# Minibinder design against NIF3 from Cysteiniphilum

The target is NGG1p interacting factor NIF3 from Cysteiniphilum, possibly a single domain of it.

Target sequence: MHQIYVYVPESHKEAVKDALFEIGIGEFGGYSHCCWETQGTGQFKPLDGSHPVVGAVGSIHHEPEYKLEFLCDCETKLKKILTALKSSHPYETPAYGVIKLESY

Starting binder: GLRRLAEEALELGRDILTAREMGYVVEALEEAARLGEREERIARYQLKKIIAALADEDDEVAARAAVRSLRYTFKDSSSEAGEELLEAAERYLQ

In silico complex, binder last:
Amino acid sequence: MHQIYVYVPESHKEAVKDALFEIGIGEFGGYSHCCWETQGTGQFKPLDGSHPVVGAVGSIHHEPEYKLEFLCDCETKLKKILTALKSSHPYETPAYGVIKLESY
Amino acid sequence: GLRRLAEEALELGRDILTAREMGYVVEALEEAARLGEREERIARYQLKKIIAALADEDDEVAARAAVRSLRYTFKDSSSEAGEELLEAAERYLQ
């Protein structure tokens, strides 16, 4: 069992959800399209040589964002999942992760 | 700036795309710029992803995800040019 999470602006949060649902993520316990979302604030400081979508090089920027969370048993699909997540995301380098959960 | 971002998208596509396809890329960037600077930067990056997927003959999943995501960049556009561009991109992937 894995938890997949990604931080995404509101404008494209449904795009990321749709991309993952299309490849079968979000199916859990007789339900489909399962996702948890939390609204929050991302923070970052673009470095020299970057081309940020928002913010300016050398300044700390705050951006409203959503954290999307999905549960899946997805070890064999992980490459496909990350491809769909990255390709649907509006940023070049999305913040995301995969956590392997213990079974009981 | 915005001029530099537009030049980078066009340079990326020059060796990969036909003249017609380059026209769609230019129209997408012009429409995104009318929506705002944020939208233009997002669209530029999304178009780079689409072009890269086409160049590598990558996973169809990558190309479909990127094209569908482009719809959300133009969600608040009232321009028919945005819809024509998305339809052209989807036909290209078939």
């Amino acid at each position: 069992m894995h938890q997949i999470y990604v931080y995404v602006p509101e404008s494209h949060k449904e795009a990321v959800k749709d991309a993952l649902f299309e490849i079968g993520i979000g199916e859990f316990g007789g339900y489909s399209h399962c996702c948890w979302e939390t609204q929050g604030t991302g923070q970052f400081k673009p470095l020299d040589g970057s081309h940020p979508v928002v913010g300016a090089v050398g300044s700390i920027h705050h951006e409203p964002e959503y954290k999307l969370e999905f549960l899946c048993d997805c070890e064999t699909k992980l490459k496909k999942i990350l491809t769909a997540l990255k390709s649907s995301h509006p940023y070049e380098t999305p913040a995301y992760g995969v956590i392997k959960l213990e079974s009981y | 700036g915005l001029r530099r971002l537009a030049e980078e998208a066009l340079e990326l596509g020059r060796d990969i795309l036909t003249a017609r396809e380059m026209g769609y890329v230019v129209e997408a960037l012009e429409e995104a710029a009318r929506l705002g600077e944020r939208e233009e930067r997002i669209a530029r990056y999304q178009l780079k992803k689409i072009i890269a997927a086409l160049a590598d003959e990558d996973d169809e999943v990558a190309a479909r995800a990127a094209v569908r995501s482009l719809r959300y960049t133009f969600k608040d556009s009232s321009s028919e040019a945005g819809e024509e561009l998305l339809e052209a991109a989807e036909r290209y992937l078939q």

All structures and outcomes here are computed predictions, not measurements of binding.

## Round 1: Y92R

Binder Y92, in helix 5, makes no consistent contact with the target. With Y92R, predicted binding is stronger, and the variant becomes the parent, the design on which further mutations are made. R92 also stays clear of the target, so contacts do not explain the gain.

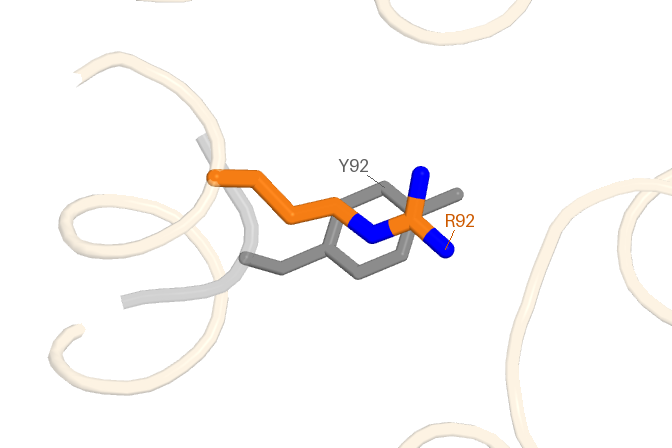
Y92R has no target residue near enough to draw; close-ups show the old side chain in gray, the new in orange and target residues in blue. Here and below, any dashes link polar atoms that lie close in one sampled model; some don't hold up in repeat predictions, and the text doesn't count them.

## Round 2: Y45L

Y45, in binder helix 3, hydrogen-bonds to the backbone of target H51 and rests against target H51, V53 and E92. Predicted affinity is about the same with Y45L, and the parent stays. Leucine keeps only the E92 contact, while binder K49 reaches target S87 and binder S69 forms a backbone hydrogen bond with target H12. The tyrosine's contacts appear dispensable, or are offset by these.

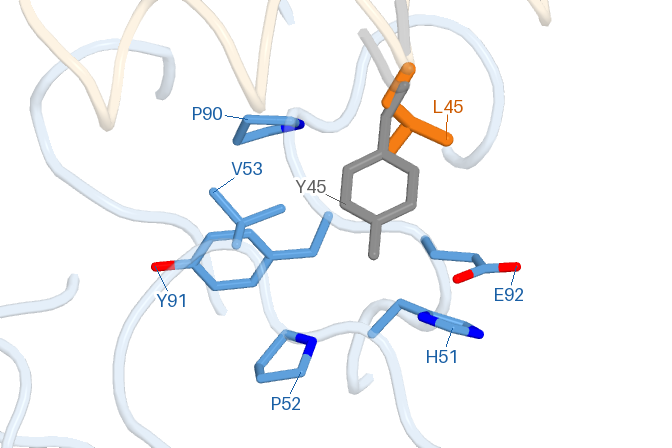
Y45L beside target H51, V53 and E92.

## Round 3: R38M

Binder R38, in helix 3, hydrogen-bonds to target S11 and lies against target V54. R38M is a poorer predicted binder and is dropped. Methionine still touches V54 but cannot replace the bond to S11, and binder Y45 loses its bond to target H51. Although other contacts form elsewhere, this site seems to need arginine's polar tip as well as its nonpolar stem.

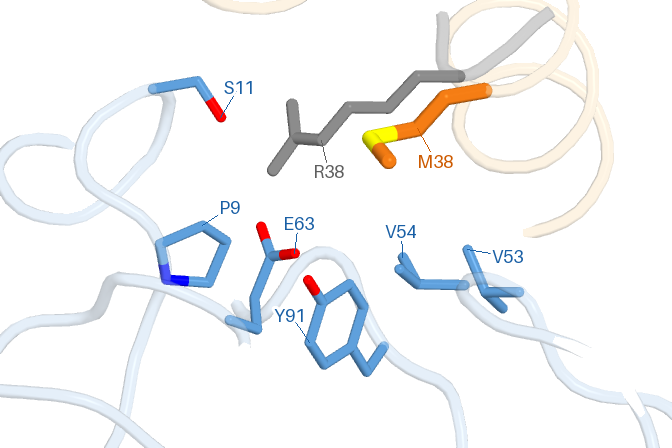
R38M among target S11, V54 and E63.

## Round 4: G1Q

G1, at the binder's N-terminus, only grazes target H51. G1Q leaves predicted binding essentially unchanged and is not kept. Glutamine finds no lasting partner, which suggests that the terminus contributes little.

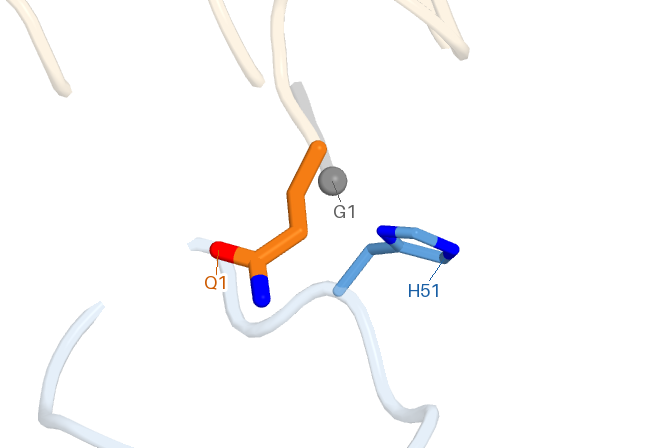
G1Q near target H51.

## Round 5: E40F/Y45R/T73A

In the binder, E40 does not engage the target, Y45 meets target H51, V53 and E92, and T73 in helix 4 hydrogen-bonds to target H12. The combination brings a large predicted loss and is discarded. F40 stays off the interface, R45 bonds to the backbone of target H51 and P90, and A73 loses H12. Removing the threonine hydroxyl is a plausible cause, but the three effects cannot be separated.

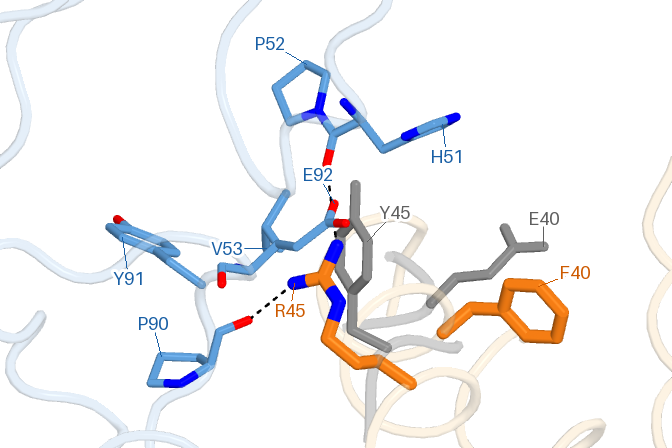
Y45R and E40F, with target H51, P90 and E92.

## Round 6: Y72N

Y72, in binder helix 4, covers target H12, E14 and A15 and hydrogen-bonds to target D18. Predicted affinity is far lower with Y72N, so tyrosine stays. Asparagine touches H12 and A15 but loses E14 and D18. It probably lacks both the ring's broad surface and the reach to place a hydrogen-bond donor at the aspartate.

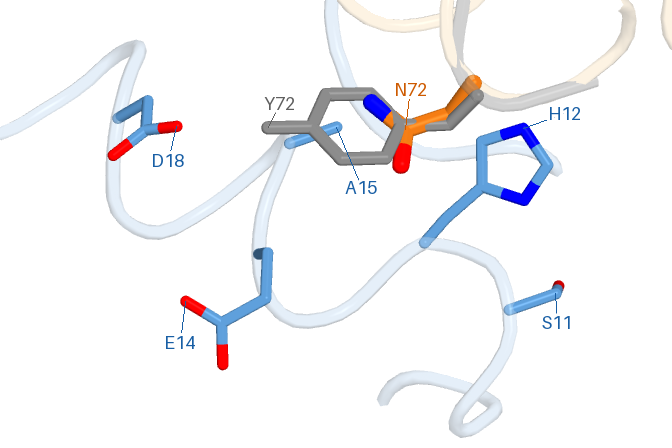
Y72N facing target H12, E14, A15 and D18.

## Round 7: T73S

Binder T73 hydrogen-bonds to target H12. By the model, T73S is less likely to bind, and it is set aside. Serine preserves the bond, so the contacts do not account for the loss. Threonine's methyl group may help orient the hydroxyl or support local packing.

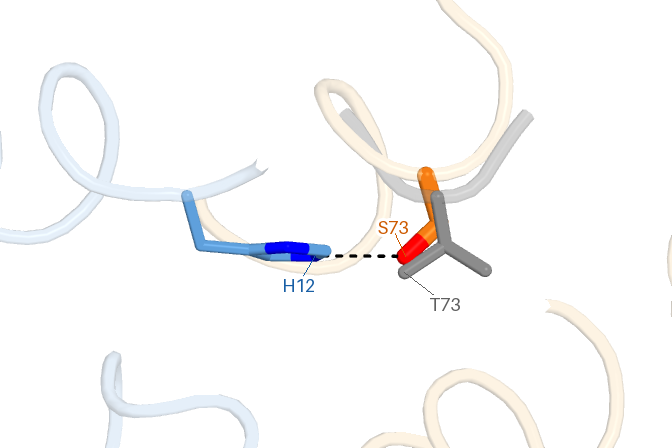
T73S next to target H12.

## Round 8: I42V/D59H/R68K

Binder I42, in helix 3, sits against target H12, V53 and P90. D59, in a binder loop, brushes target T83, and R68 in helix 4 forms a salt bridge with target E22. Predicted binding is much weaker, and the parent is retained. V42 touches only P90, H59 has no stable partner, and K68 keeps the salt bridge while adding contact with target D18 and A19. The shorter side chain at 42 may leave a gap against the target's loops, though it is not tested alone.

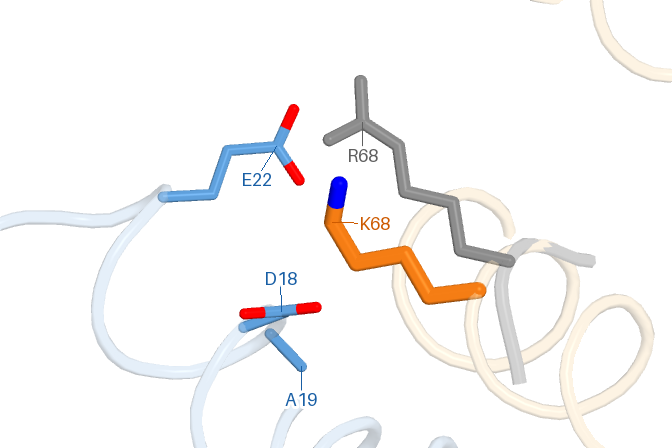
R68K with target D18, A19 and E22.

## Round 9: Y45L/Q46K/R68I

Binder Y45 lies along target H51, V53 and E92, its neighbor Q46 only skims target H12 in the parent, and R68 pairs with target E22. This variant is a better predicted binder and becomes the parent, with Y92R carried along.

L45 makes only slight contact with target V53. K46 hydrogen-bonds to the backbone of target S87 and H89, while binder K49 gives up its bonds to target K86 and H89. Lysine's ammonium group suits the carbonyls exposed where this target helix ends. I68 trades the salt bridge for packing against target A15, D18, A19 and E22, where the alanines offer a nonpolar floor. Binder R38 also gains a salt bridge with target E63. Since Y45L alone is neutral, the gain probably involves K46, I68 or both.

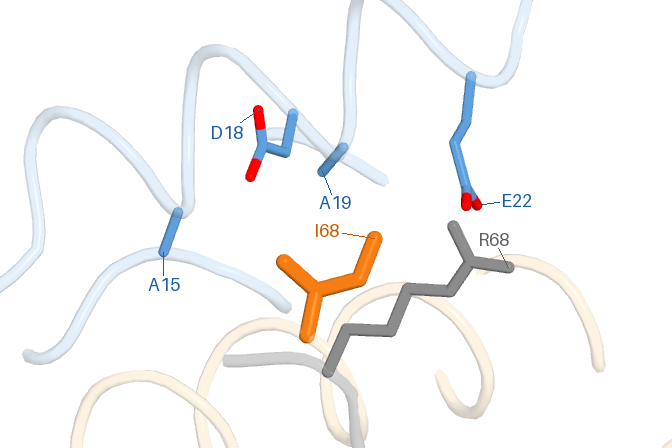
R68I against target A15, D18, A19 and E22.

## Round 10: S77V

S77 sits in a binder loop after helix 4, without regular target contact. S77V gives a large predicted loss and is rejected. Valine does not touch the target either, so the interface offers no explanation. A branched, nonpolar residue might disturb the loop's conformation.

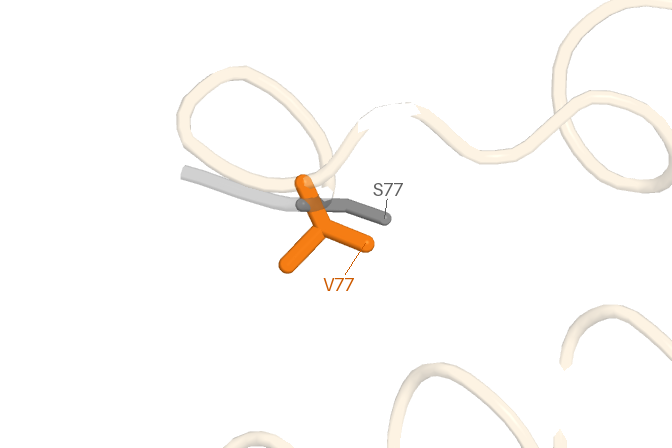
S77V, with no target residue close enough to draw.

## Round 11: R41K

Binder R41, in helix 3, hydrogen-bonds to the backbone of target P52. The model finds R41K about as likely to bind, and arginine remains. Lysine keeps that bond and adds contact with target V53, while binder I68 loses target E22. Either long, positive side chain seems able to serve this carbonyl.

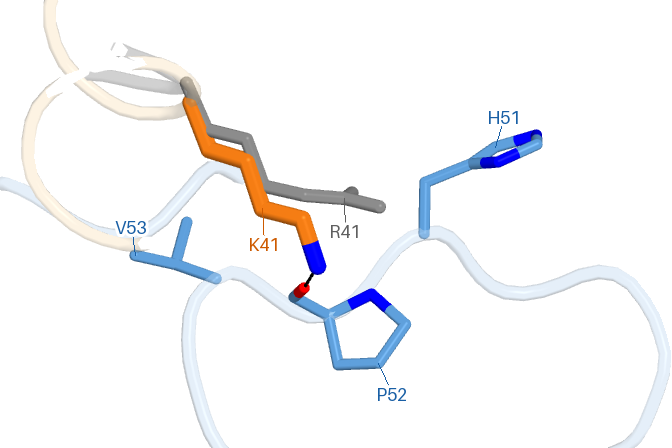
R41K alongside target H51, P52 and V53.

## Round 12: V61Y

V61, in binder helix 4, nestles against target K80, T83 and A84. With V61Y, predicted affinity is much lower, and valine is kept. Tyrosine touches target I23 and K80 but leaves T83 and A84, and binder Y72 no longer rests against target D18. The ring is probably too large for the spot that valine fills.

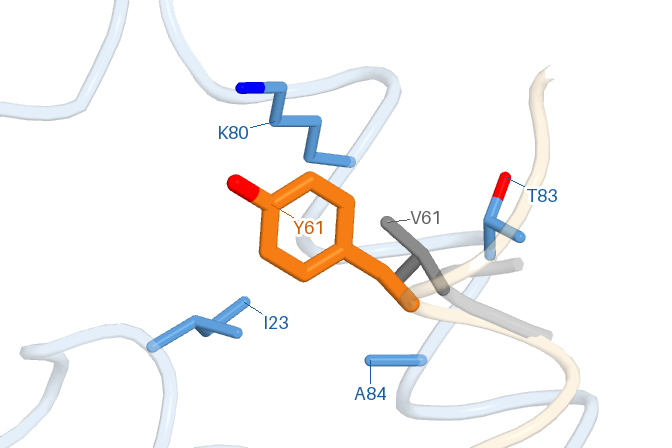
V61Y with target I23, K80, T83 and A84.

## Round 13: K49P/A62S/A65E

Binder K49 leans on target S87, A62 makes a backbone hydrogen bond with that same serine, and A65 fits against target A84, S87 and S88. The variant is far less likely to bind, by the model, and is discarded. Its placement is too uncertain to assign contacts. Proline could disrupt helix 3, and glutamate could crowd the close approach at 65, but neither effect is isolated.

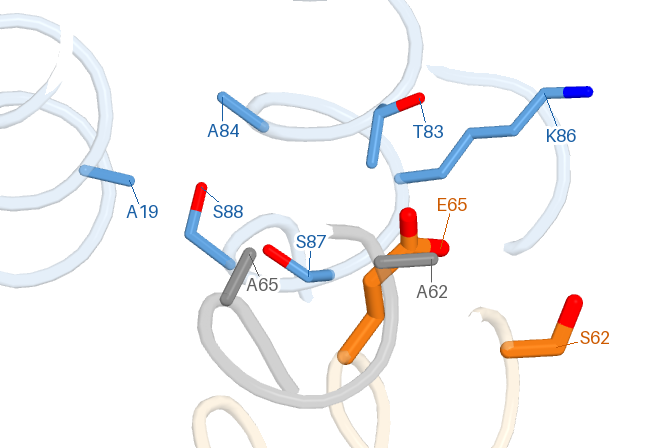
A65E and A62S near target A84, S87 and S88.

## Round 14: V61S/A66T/T73A

Along binder helix 4, V61 meets target K80, T83 and A84, A66 lightly touches target S87, and T73 bonds to target H12. Predicted binding is far weaker, so none of these carries forward. The model cannot settle on a bound arrangement. Losing nonpolar surface at 61 and the hydroxyl at 73 could loosen both ends of the helix's contact face.

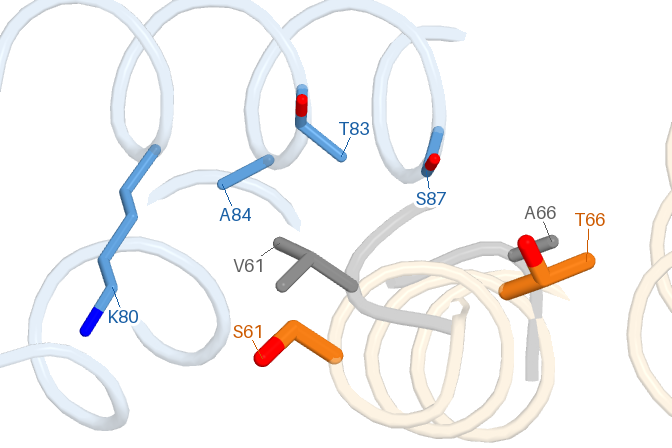
V61S and A66T opposite target K80, T83, A84 and S87.

## Round 15: K46I/V61A/Y72F

Binder K46 bonds to the backbone of target S87 and H89, V61 contacts target K80, T83 and A84, and Y72 covers target E14, A15 and D18, hydrogen-bonding to the last. The result is a much poorer predicted binder, and the parent stands.

I46 merely grazes target H12, and A61 loses its contacts. F72 keeps E14 and A15 but, lacking a hydroxyl, cannot bond to D18. Binder A65 also parts from target S87 and S88. Each mutation removes an interaction, so any of them could contribute.

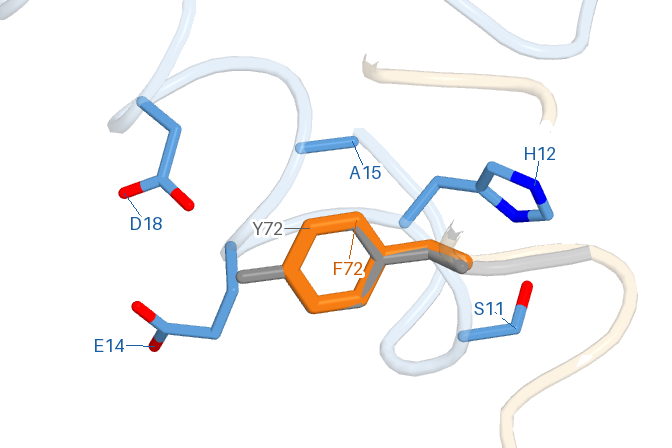
Y72F beside target E14, A15 and D18.

## Round 16: R38G/K49R/D59L

Binder R38 engages target S11, V54 and E63, K49 touches target S87, and D59 brushes target T83. Predicted affinity falls sharply, and the mutations are dropped. No reliable binding geometry emerges. Glycine removes the whole side chain at 38 and favors helices poorly, which fits the loss with R38M, although the other two mutations may share responsibility.

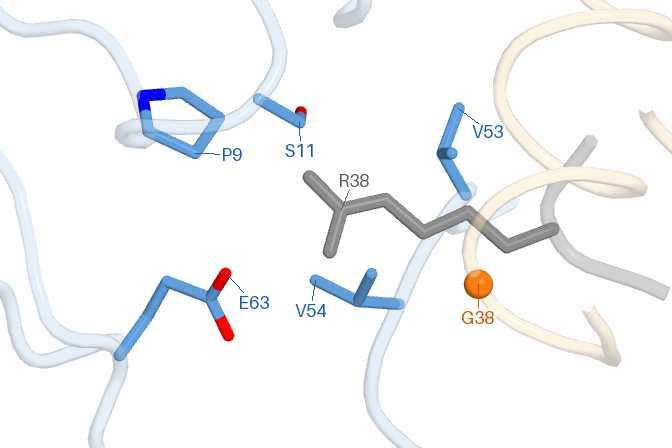
R38G, with the variant laid onto the parent's pose, near target S11, V54 and E63.

## Round 17: V61Q/A66Q/S69H

Binder V61 rests on target K80, T83 and A84, and A66 skims target S87. S69 has a backbone hydrogen bond with target H12, touches target S88 and bonds to its backbone. Together the mutations produce a large predicted loss and are not adopted. The model gives no dependable complex. All three side chains grow, which may hold helix 4 away from the target.

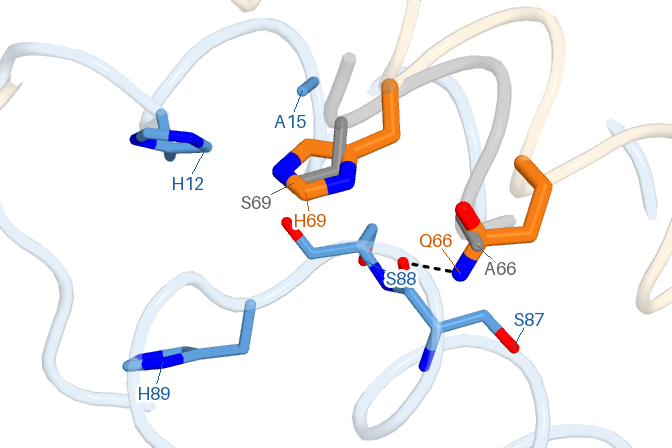
S69H and A66Q near target H12, S87 and S88.

## Round 18: Y72E

Binder Y72 lies across target E14, A15 and D18 and hydrogen-bonds to D18. Y72E makes predicted binding much weaker, and the parent is unchanged. Glutamate touches target H12 and A15 but loses E14 and D18, whose negative charges may repel it. Neutral asparagine also fares badly here, so the missing ring and hydroxyl are the likelier shared cause.

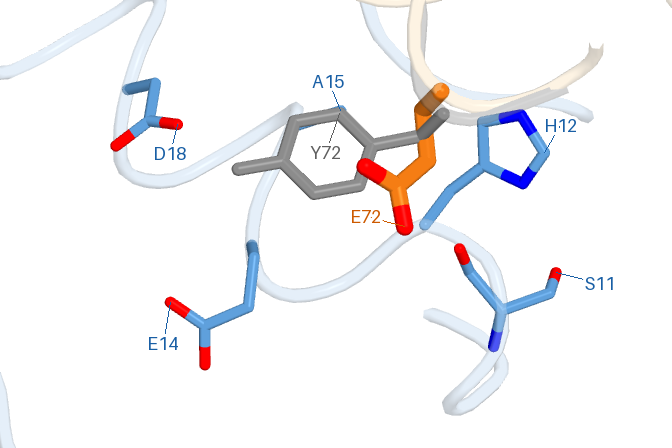
Y72E facing target H12, E14, A15 and D18.

## Round 19: K46W/V61W/I68N

Binder K46 bonds to the backbone of target S87 and H89, V61 sits against target K80, T83 and A84, and I68 covers target A15, D18, A19 and E22. The model rates this variant far less likely to bind, and it is rejected. Its position on the target is unresolved. The bulky tryptophans may not fit, and asparagine offers little nonpolar surface to the alanines, but the individual costs are unknown.

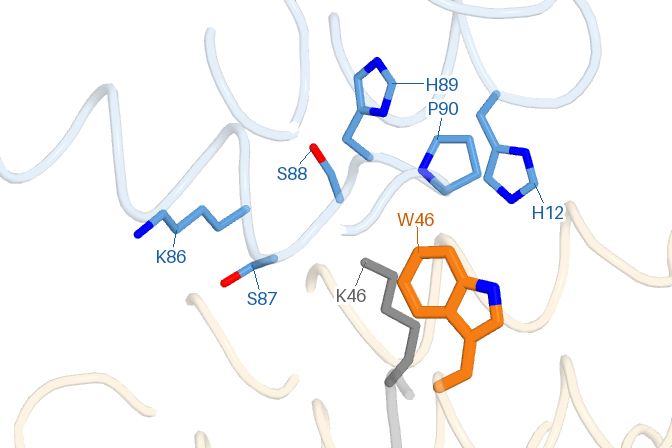
K46W near target S87, H89 and P90.

## The best design

The best design comes from round 9 and carries Y45L/Q46K/R68I/Y92R. Its predicted binding is far stronger than that of the starting binder, and its interface is modelled with confidence.

Final binder: GLRRLAEEALELGRDILTAREMGYVVEALEEAARLGEREERIARLKLKKIIAALADEDDEVAARAAVISLRYTFKDSSSEAGEELLEAAERRLQ

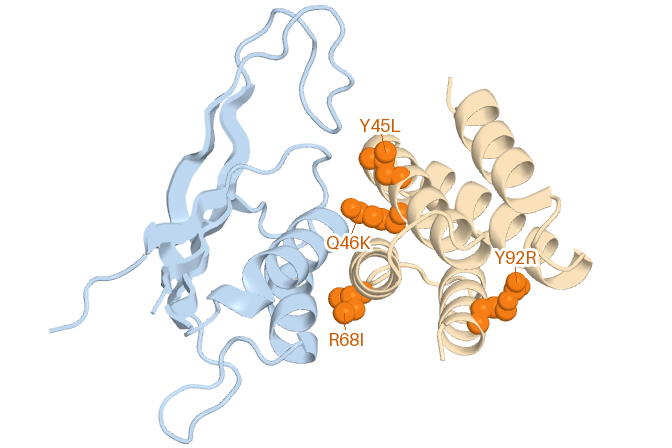
The final complex, with the target pale blue, the binder pale orange and side chains that differ from the start as orange spheres.

## What the predictions favor

On binder helix 4, the predictions favor tyrosine at 72, covering target E14 and A15 and bonding to D18, along with threonine at 73 for target H12 and compact valine at 61 against target K80, T83 and A84. Single substitutions support all three. The best design also has isoleucine at 68 over target A15 and A19, and small residues at 62, 65, 66 and 69 along the target helix bearing S87 and S88. Evidence for these comes only from combined mutations.

On binder helix 3, long, positive side chains suit the target's polar groups: arginine at 38 for S11 and E63, arginine or lysine at 41 for the P52 backbone, and, on combined evidence, lysine at 46 for the S87 and H89 backbone. Binder I42 supplies nonpolar contact with target V53 and P90, while position 45 accepts tyrosine or leucine.

The predictions argue against bulk at binder position 61, short or acidic replacements for Y72, removing the charge at 38, and even serine at 73. They also suggest caution in enlarging the small residues of helix 4. Away from the interface, they favor keeping binder R92 and avoiding valine at 77, for reasons the contacts do not reveal.